# Mutating a nanobody against a putative Se/S carrier protein

The target is a putative Se/S carrier protein-like domain-containing protein from Halanaerobiales, possibly a single domain of it.

Target sequence: MEEKQKYNLIIFNSTHQALAAEDLLLAANCKFNLVPILPEISADCGLAIRFQIEQTEILNLLKQAKIEMAGYYKVVKSGINKNITQLEI

Starting nanobody sequence: QVQLQESGGGLVQAGGSLRLSCAASGTFAIVYSFGWYRQAPGKEREFVAAITGGTYTGYADSVKGRFTISRDNAKNTVYLQMNSLKPEDTAVYYCAVRLPDPGGGRRYDYWGQGTQVTVSS

Predicted complex (target, then binder):
Amino acid sequence: MEEKQKYNLIIFNSTHQALAAEDLLLAANCKFNLVPILPEISADCGLAIRFQIEQTEILNLLKQAKIEMAGYYKVVKSGINKNITQLEI
Amino acid sequence: QVQLQESGGGLVQAGGSLRLSCAASGTFAIVYSFGWYRQAPGKEREFVAAITGGTYTGYADSVKGRFTISRDNAKNTVYLQMNSLKPEDTAVYYCAVRLPDPGGGRRYDYWGQGTQVTVSS
Repeated sequence: MEEKQKYNLIIFNSTHQALAAEDLLLAANCKFNLVPILPEISADCGLAIRFQIEQTEILNLLKQAKIEMAGYYKVVKSGINKNITQLEI
Repeated sequence: QVQLQESGGGLVQAGGSLRLSCAASGTFAIVYSFGWYRQAPGKEREFVAAITGGTYTGYADSVKGRFTISRDNAKNTVYLQMNSLKPEDTAVYYCAVRLPDPGGGRRYDYWGQGTQVTVSS
């Protein structure tokens, strides 16, 4: 049986917004990673915030900060396969 | 180096308001982000609020709607407006700053000495 991995990604309109999000999440002691945007989502070289599904506080902090988010995704990875679903912000 | 001067703490009745200030000075150009943290006796220091990337702000759930962080870039000063204060807000409040550092990825490298806020019932 393949083990499934699930996580969320938030992508931003600019690198400046991604770095501002990183700073805020670090200040709040949230658990996350700053990662490249998945090629399946965008051909552009950009940054995304990756975090575990249970961490609903991350989306809430970014919303209250009014940091514009270009997309919000759920990724389900099973072996080499990825299922990427766009979520509502 | 950076030095932080907090002010505005004191004793206030529950339901009251205080405004904290933290001025940053030293050998630097511009403060990138400010944070406010607090520590009550016997507890770990906890996040209160931050302002980063110009005007982006975030708050701990326990203070959201009651506290407002703001900054004056010309003075390199951050403020924390604290309204509807509760006894649970009693703590030493610390400001912290992060500077632009092209050589490092440091976060909140400098901390103030703290200012006491006491909220009586």

The site is mostly helical, comprising parts of the target's His16 to Ala28 stretch along with Leu61, Gln64 and Ala65, plus the loop residues Lys66 and Ile67. The nanobody meets it with its three CDR loops and its framework. Numbering is sequential along each chain and follows no antibody scheme.

All structures and binding effects here are computed, not measured. Each variant carries one nanobody mutation and is compared with the baseline, the best design up to that point.

## Gly58 to Gln

Changing Gly58 in CDR2 to Gln is expected to hurt greatly. The glycine lightly brushes target Leu24, Leu61 and Gln64, whereas the variant cannot be placed reliably on the target. A long, polar side chain probably has no room beside these leucines.

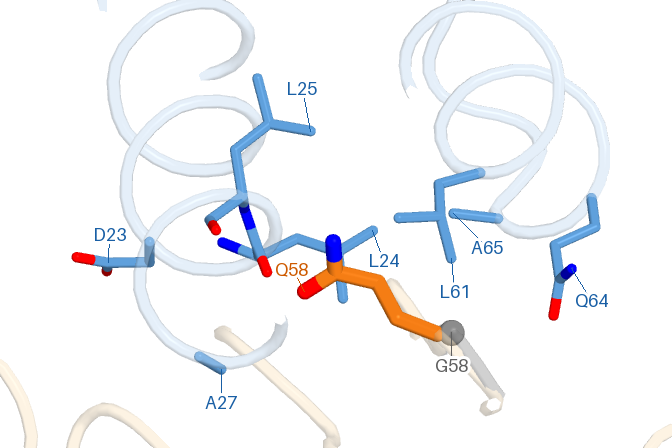
Gly58 (gray) to Gln (orange), laid onto the earlier design's pose, with target residues in blue, including Leu24, Leu61 and Gln64. Here and below, any dashes link polar atoms that lie close in one sampled model; the discussion ignores those that don't recur across predictions.

## Gly58 to Ala

With Ala at position 58, the score is essentially unchanged. The added methyl group turns glancing contact into packing against target Leu24 and Leu61. The space apparently accepts a small nonpolar group without rewarding it, and Gly stays.

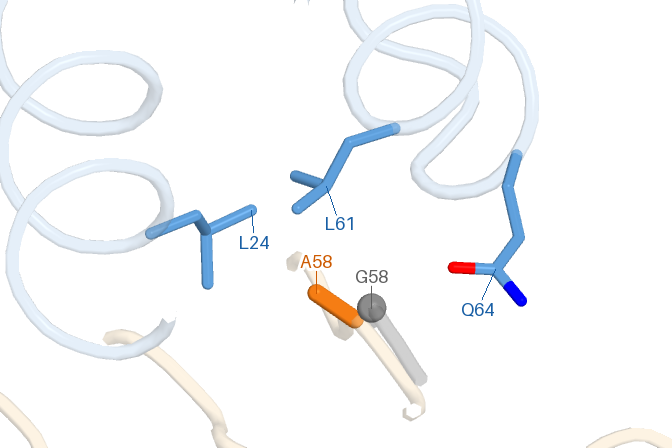
Gly58 to Ala, with target Leu24, Leu61 and Gln64.

## Tyr59 to Met

Replacing Tyr59 in CDR2 with Met leaves the nanobody about as likely to bind, by the model. Both residues lie against target Gln64 and hydrogen-bond to it through their backbone. The ring seems dispensable when another sizeable nonpolar group takes over, but the baseline keeps Tyr.

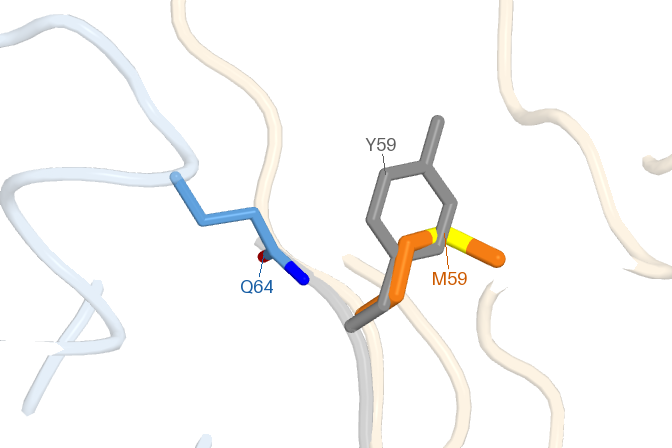
Tyr59 to Met, with target Gln64.

## Tyr56 to Leu

The variant with Leu for Tyr56, also in CDR2, is inferior by the score. Tyrosine rests against target Ala20, Lys66 and Ile67, spanning helix and loop. With Leu the model finds no dependable binding arrangement, suggesting that hydrophobicity alone cannot replace the broad ring.

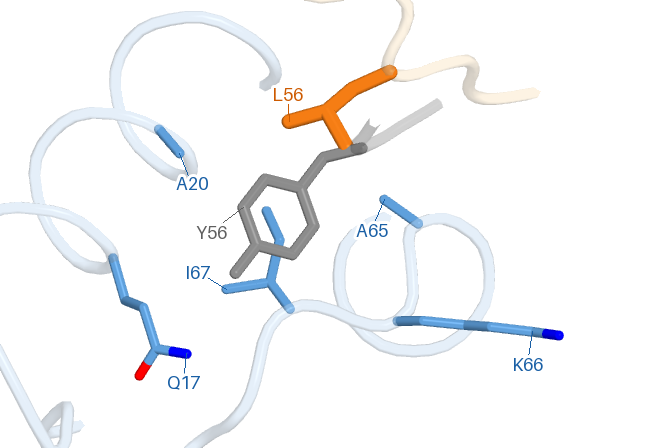
Tyr56 to Leu, with target residues including Ala20, Lys66 and Ile67.

## Arg107 to Gln

Mutating Arg107 in CDR3 to Gln is expected to make little difference. Neither side chain holds a consistent contact with the target, so removing the charge breaks no stable pairing in this baseline. Arg is retained.

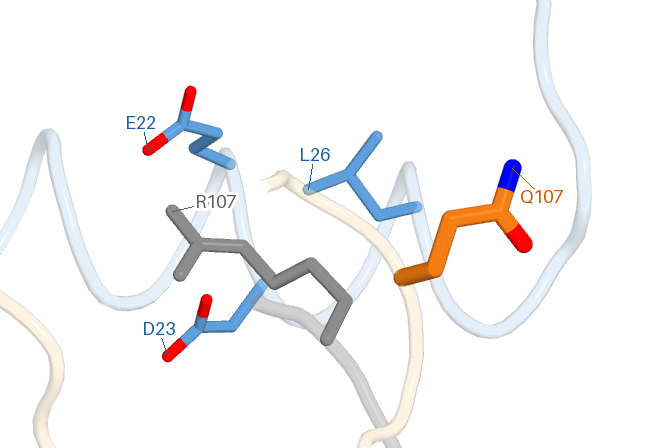
Arg107 to Gln, with target Glu22, Asp23 and Leu26.

## Tyr32 to Lys

Lys in place of Tyr32 in CDR1 scores about level with the baseline. The ring's packing against target Asp23 gives way to a salt bridge with the same residue. Exposed charges pay a price for shedding water, which may explain the even trade, and Tyr stays.

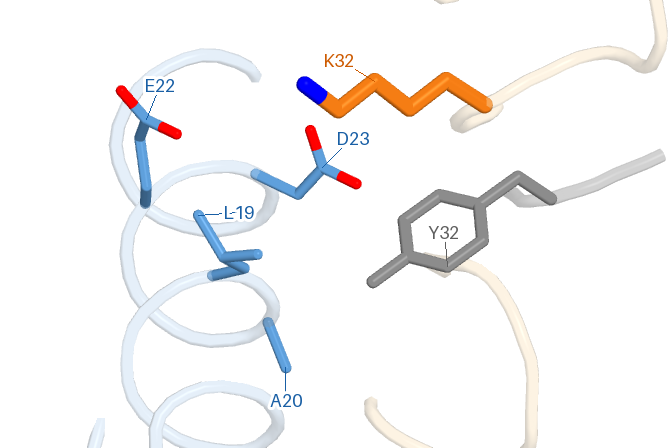
Tyr32 to Lys, with target Leu19, Ala20, Glu22 and Asp23.

## Tyr59 to Phe

Phe at position 59 is expected neither to help nor to hurt. The backbone hydrogen bond and the packing with target Gln64 both survive, so the tyrosine hydroxyl appears to contribute little. The baseline is unchanged.

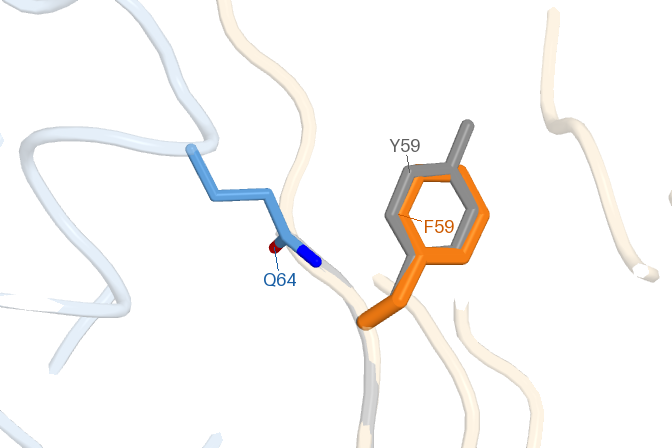
Tyr59 to Phe, with target Gln64.

## Thr57 to Ala

Changing Thr57 in CDR2 to Ala makes the nanobody more likely to bind, by the model. Threonine grazes target Leu24, Gln64 and Ala65, and alanine only the last two. No new contact explains the gain, though losing a branched side chain may let the loop settle more comfortably. Ala57 joins the baseline.

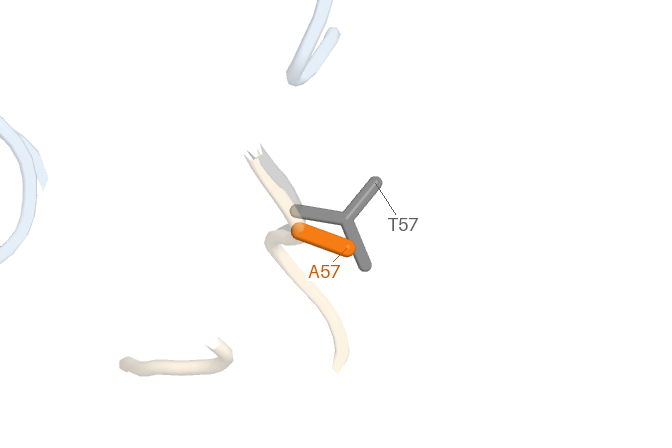
Thr57 to Ala, with no target residue close enough to be drawn.

## Tyr56 to Met

Met at position 56 is far inferior by the score. Tyrosine's contacts with target Ala20, Lys66 and Ile67 give way to a complex the model cannot settle on. As with Leu, an aliphatic chain seems a poor substitute for a flat, rigid ring.

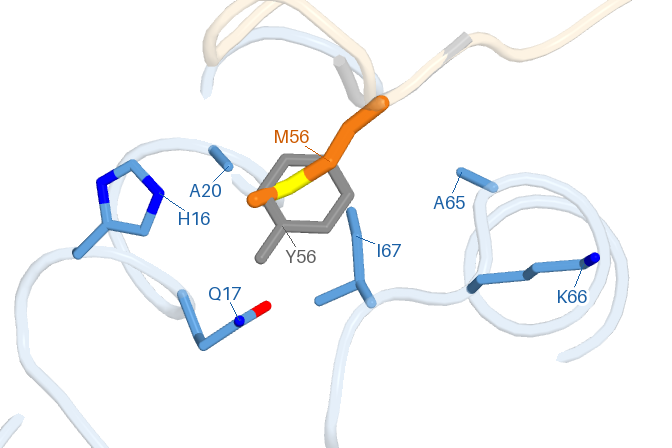
Tyr56 to Met, with target residues including Ala20, Lys66 and Ile67.

## Tyr59 to Lys

Substituting Lys for Tyr59 is expected to hurt. The backbone hydrogen bond to target Gln64 persists, but the side-chain packing disappears. Since Met and Phe preserve both, that packing is probably what the charged residue fails to supply.

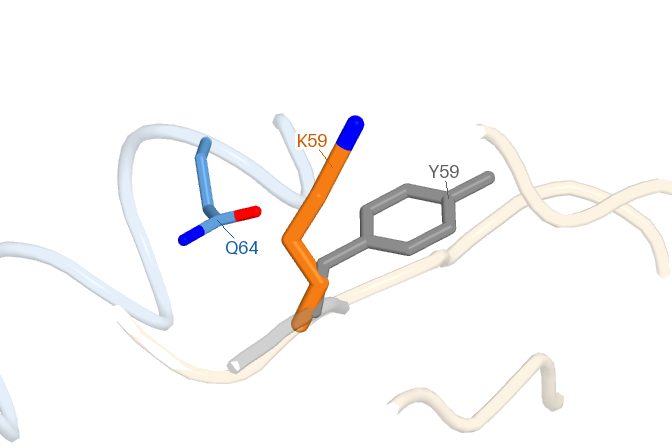
Tyr59 to Lys, with target Gln64.

## Asp109 to Gln

The variant with Gln for Asp109 in CDR3 is superior by the score and becomes the baseline. Neither residue has a lasting target contact. Elsewhere, nanobody Arg98 loses its salt bridge to target Asp23, while nanobody Thr52 and Arg106 stop packing against target Ala20 and Glu22, respectively. These losses do not explain the gain, but removing a negative charge may suit a site bearing two acidic residues.

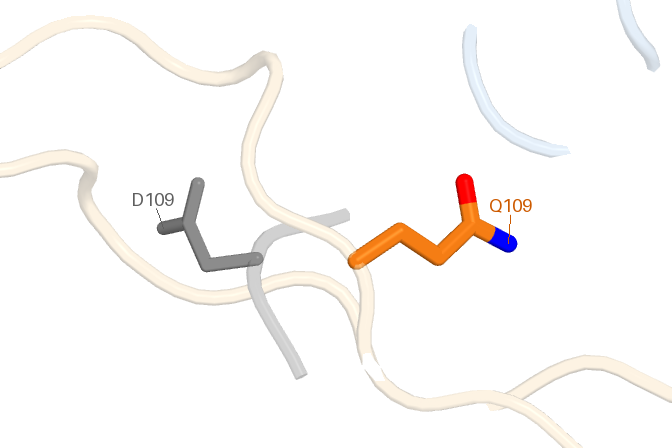
Asp109 to Gln, with no target residue near enough to be drawn.

## Tyr56 to Thr

Thr at position 56 leaves the nanobody less likely to bind, by the model. In this baseline the tyrosine covers target Ala20, Ala65, Lys66 and Ile67, while threonine reaches only Ile67. Together with Leu and Met, this points to a need for a large aromatic surface.

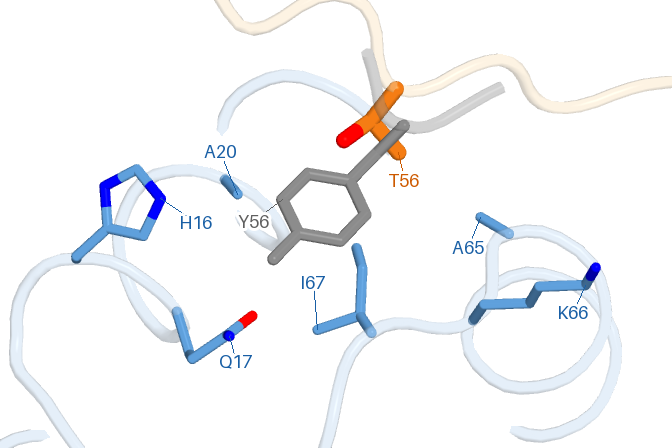
Tyr56 to Thr, with target residues including Ala20, Ala65, Lys66 and Ile67.

## Thr52 to Leu

Exchanging Thr52 in CDR2 for Leu is expected to hurt severely. Threonine sits against target Asp23 and Leu24, and with leucine no credible complex emerges. The larger side chain probably crowds the helix, and it also lacks threonine's hydrogen-bonding hydroxyl.

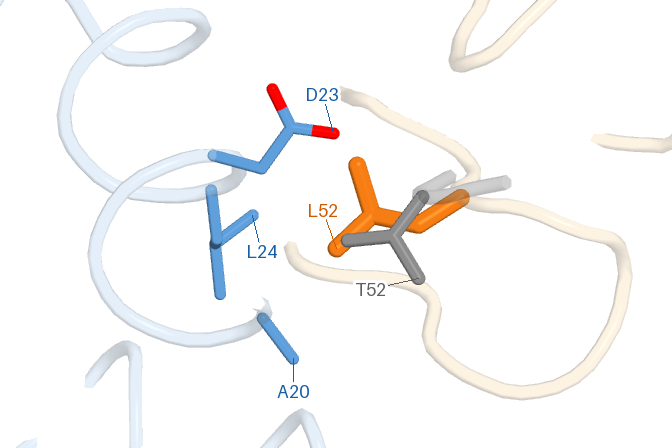
Thr52 to Leu, with target Ala20, Asp23 and Leu24.

## Arg106 to Tyr

With Arg106 in CDR3 changed to Tyr, the design is inferior by the score. Arginine forms salt bridges with target Glu22 and Asp23, whereas tyrosine only skims Asp23. Nanobody Arg98 regains its salt bridge to Asp23, apparently without making up the loss. This acidic patch seems to prefer a positive partner.

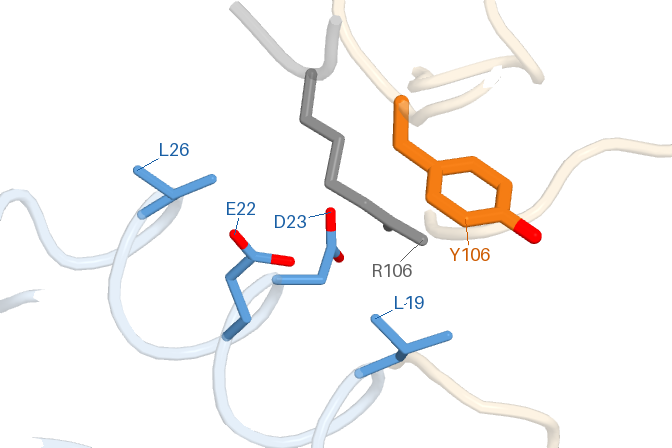
Arg106 to Tyr, with target Leu19, Glu22, Asp23 and Leu26.

## Tyr59 to Asp

Asp at position 59 makes binding much less likely, by the model. It keeps the backbone hydrogen bond to target Gln64 and adds another hydrogen bond to that residue, but gives up the packing. Both charged replacements thus fare worse than the nonpolar ones, suggesting that covering Gln64 matters more than an extra polar contact.

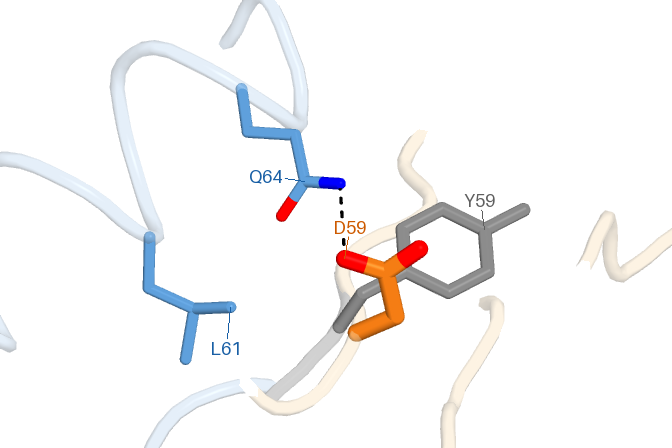
Tyr59 to Asp, with target Leu61 and Gln64.

## Tyr108 to Lys

Mutating Tyr108 in CDR3 to Lys is expected to help, and Lys108 enters the baseline. Tyr108 lies against target Ala27 in the starting design, but by now has no persistent target contact, and neither does lysine. Nanobody Thr52, however, gains packing against target Ala20 and a hydrogen bond to its backbone. The benefit may be indirect, through a shift in seating or a more positive CDR3.

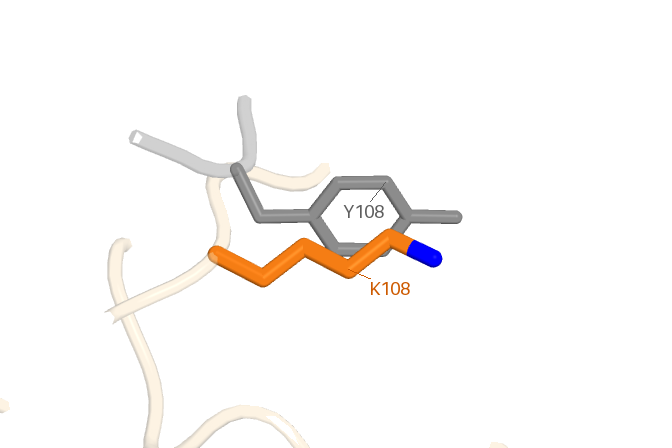
Tyr108 to Lys, with no target residue close enough to be drawn.

## Thr55 to Gly

Gly in place of Thr55 in CDR2 leaves the score about where it was, so Thr stays. Neither engages the target steadily, yet other contacts shift. Nanobody Tyr32 gains packing with target Asp23, Arg98 a hydrogen bond to the backbone of target Leu26, and Arg107 a salt bridge to target Glu22. Nanobody Thr52 loses its hydrogen bond and packing with target Ala20, and the changes may simply cancel.

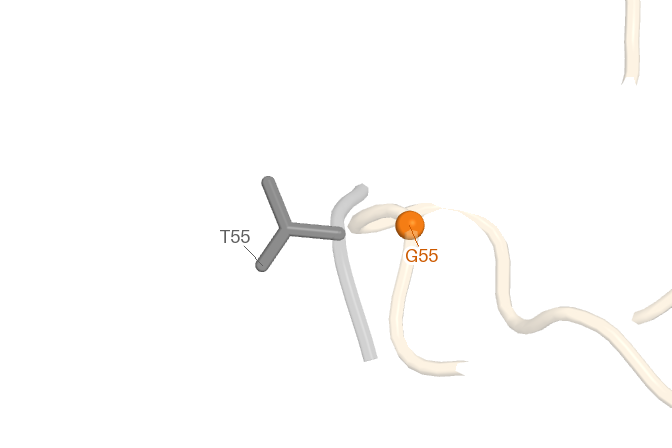
Thr55 to Gly, with no target residue near enough to be drawn.

## Pro100 to Val

The variant with Val for Pro100 in CDR3 is markedly inferior by the score. Neither residue makes regular contact with the target, so direct contacts offer no explanation. Proline restricts the backbone and may hold the loop in a useful shape.

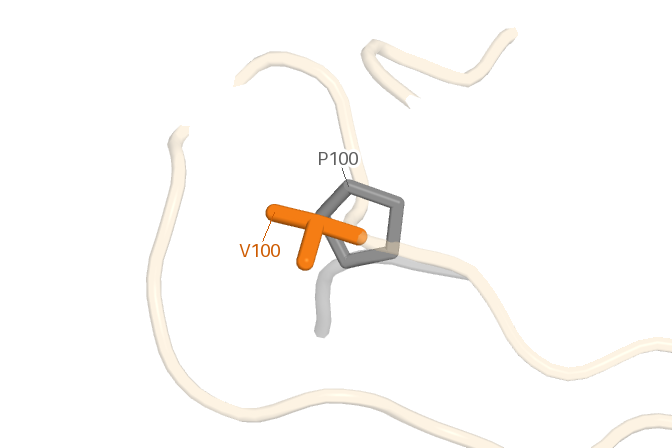
Pro100 to Val, with no target residue close enough to be drawn.

## Gly53 to Tyr

Replacing Gly53 in CDR2 with Tyr is expected to hurt substantially. Glycine lightly touches target His16 and Ala20, while tyrosine finds no stable contact. Neighboring nanobody Thr52 also loses its hydrogen bond to the backbone of target Ala20 and its packing with target Asp23. The bulky ring probably pushes the loop off the helix.

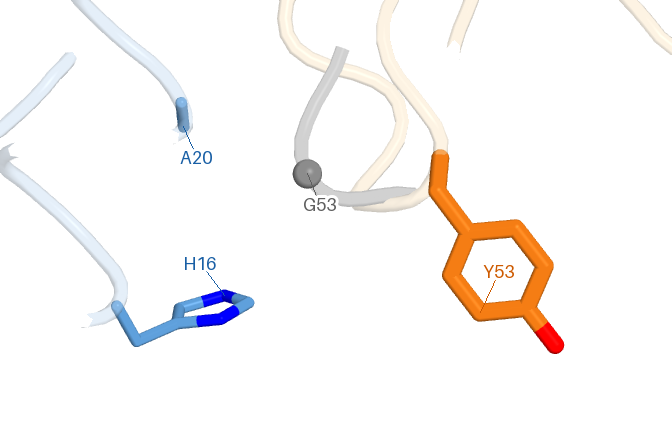
Gly53 to Tyr, with target His16 and Ala20.

## The resulting design

The best design carries Thr57 to Ala, Tyr108 to Lys and Asp109 to Gln. It is far superior to the start by the score, although its predicted interface is only moderately confident.

Final nanobody sequence: QVQLQESGGGLVQAGGSLRLSCAASGTFAIVYSFGWYRQAPGKEREFVAAITGGTYAGYADSVKGRFTISRDNAKNTVYLQMNSLKPEDTAVYYCAVRLPDPGGGRRKQYWGQGTQVTVSS

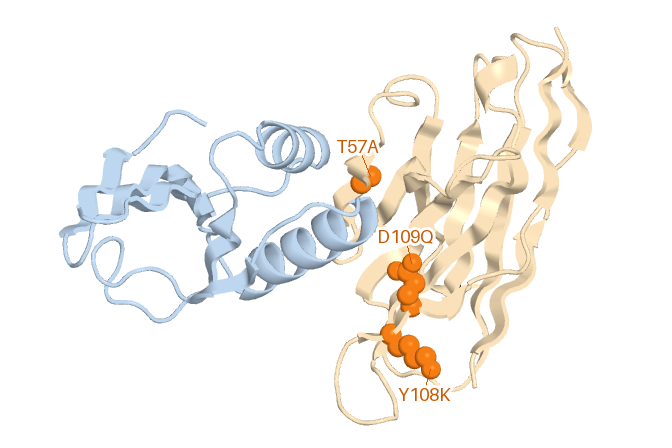
The whole final complex, with the target pale blue, the nanobody pale orange and the side chains that differ from the start as orange spheres.

## What this target wants from a binder

The predictions favor a close-fitting CDR2. Nanobody Thr52 lies against target Ala20, Asp23 and Leu24 and hydrogen-bonds to the Ala20 backbone. Position 56 does best with Tyr, spanning target Ala20, Lys66 and Ile67. Position 59 needs a sizeable uncharged side chain (Tyr, Phe or Met) against target Gln64. Small residues suit positions 53, 57 and 58.

In the framework, Tyr37 meets target Ala27, Phe47 covers target Ala27 and Ala28, and Lys64 rests on target Gln64. These positions remain untested by mutation.

The predictions also favor a positively charged CDR3 facing target Glu22 and Asp23, with Lys108 and Gln109 apparently helping indirectly. The pairing shifts between designs: in the final one, nanobody Arg107 forms the salt bridge with target Asp23, while Arg98 lies against target Leu26.

The changes to avoid, by the model, are added bulk at nanobody positions 52, 53 and 58 (beyond Ala), loss of the ring at 56, charge at 59, and replacement of Arg106 by Tyr or Pro100 by Val.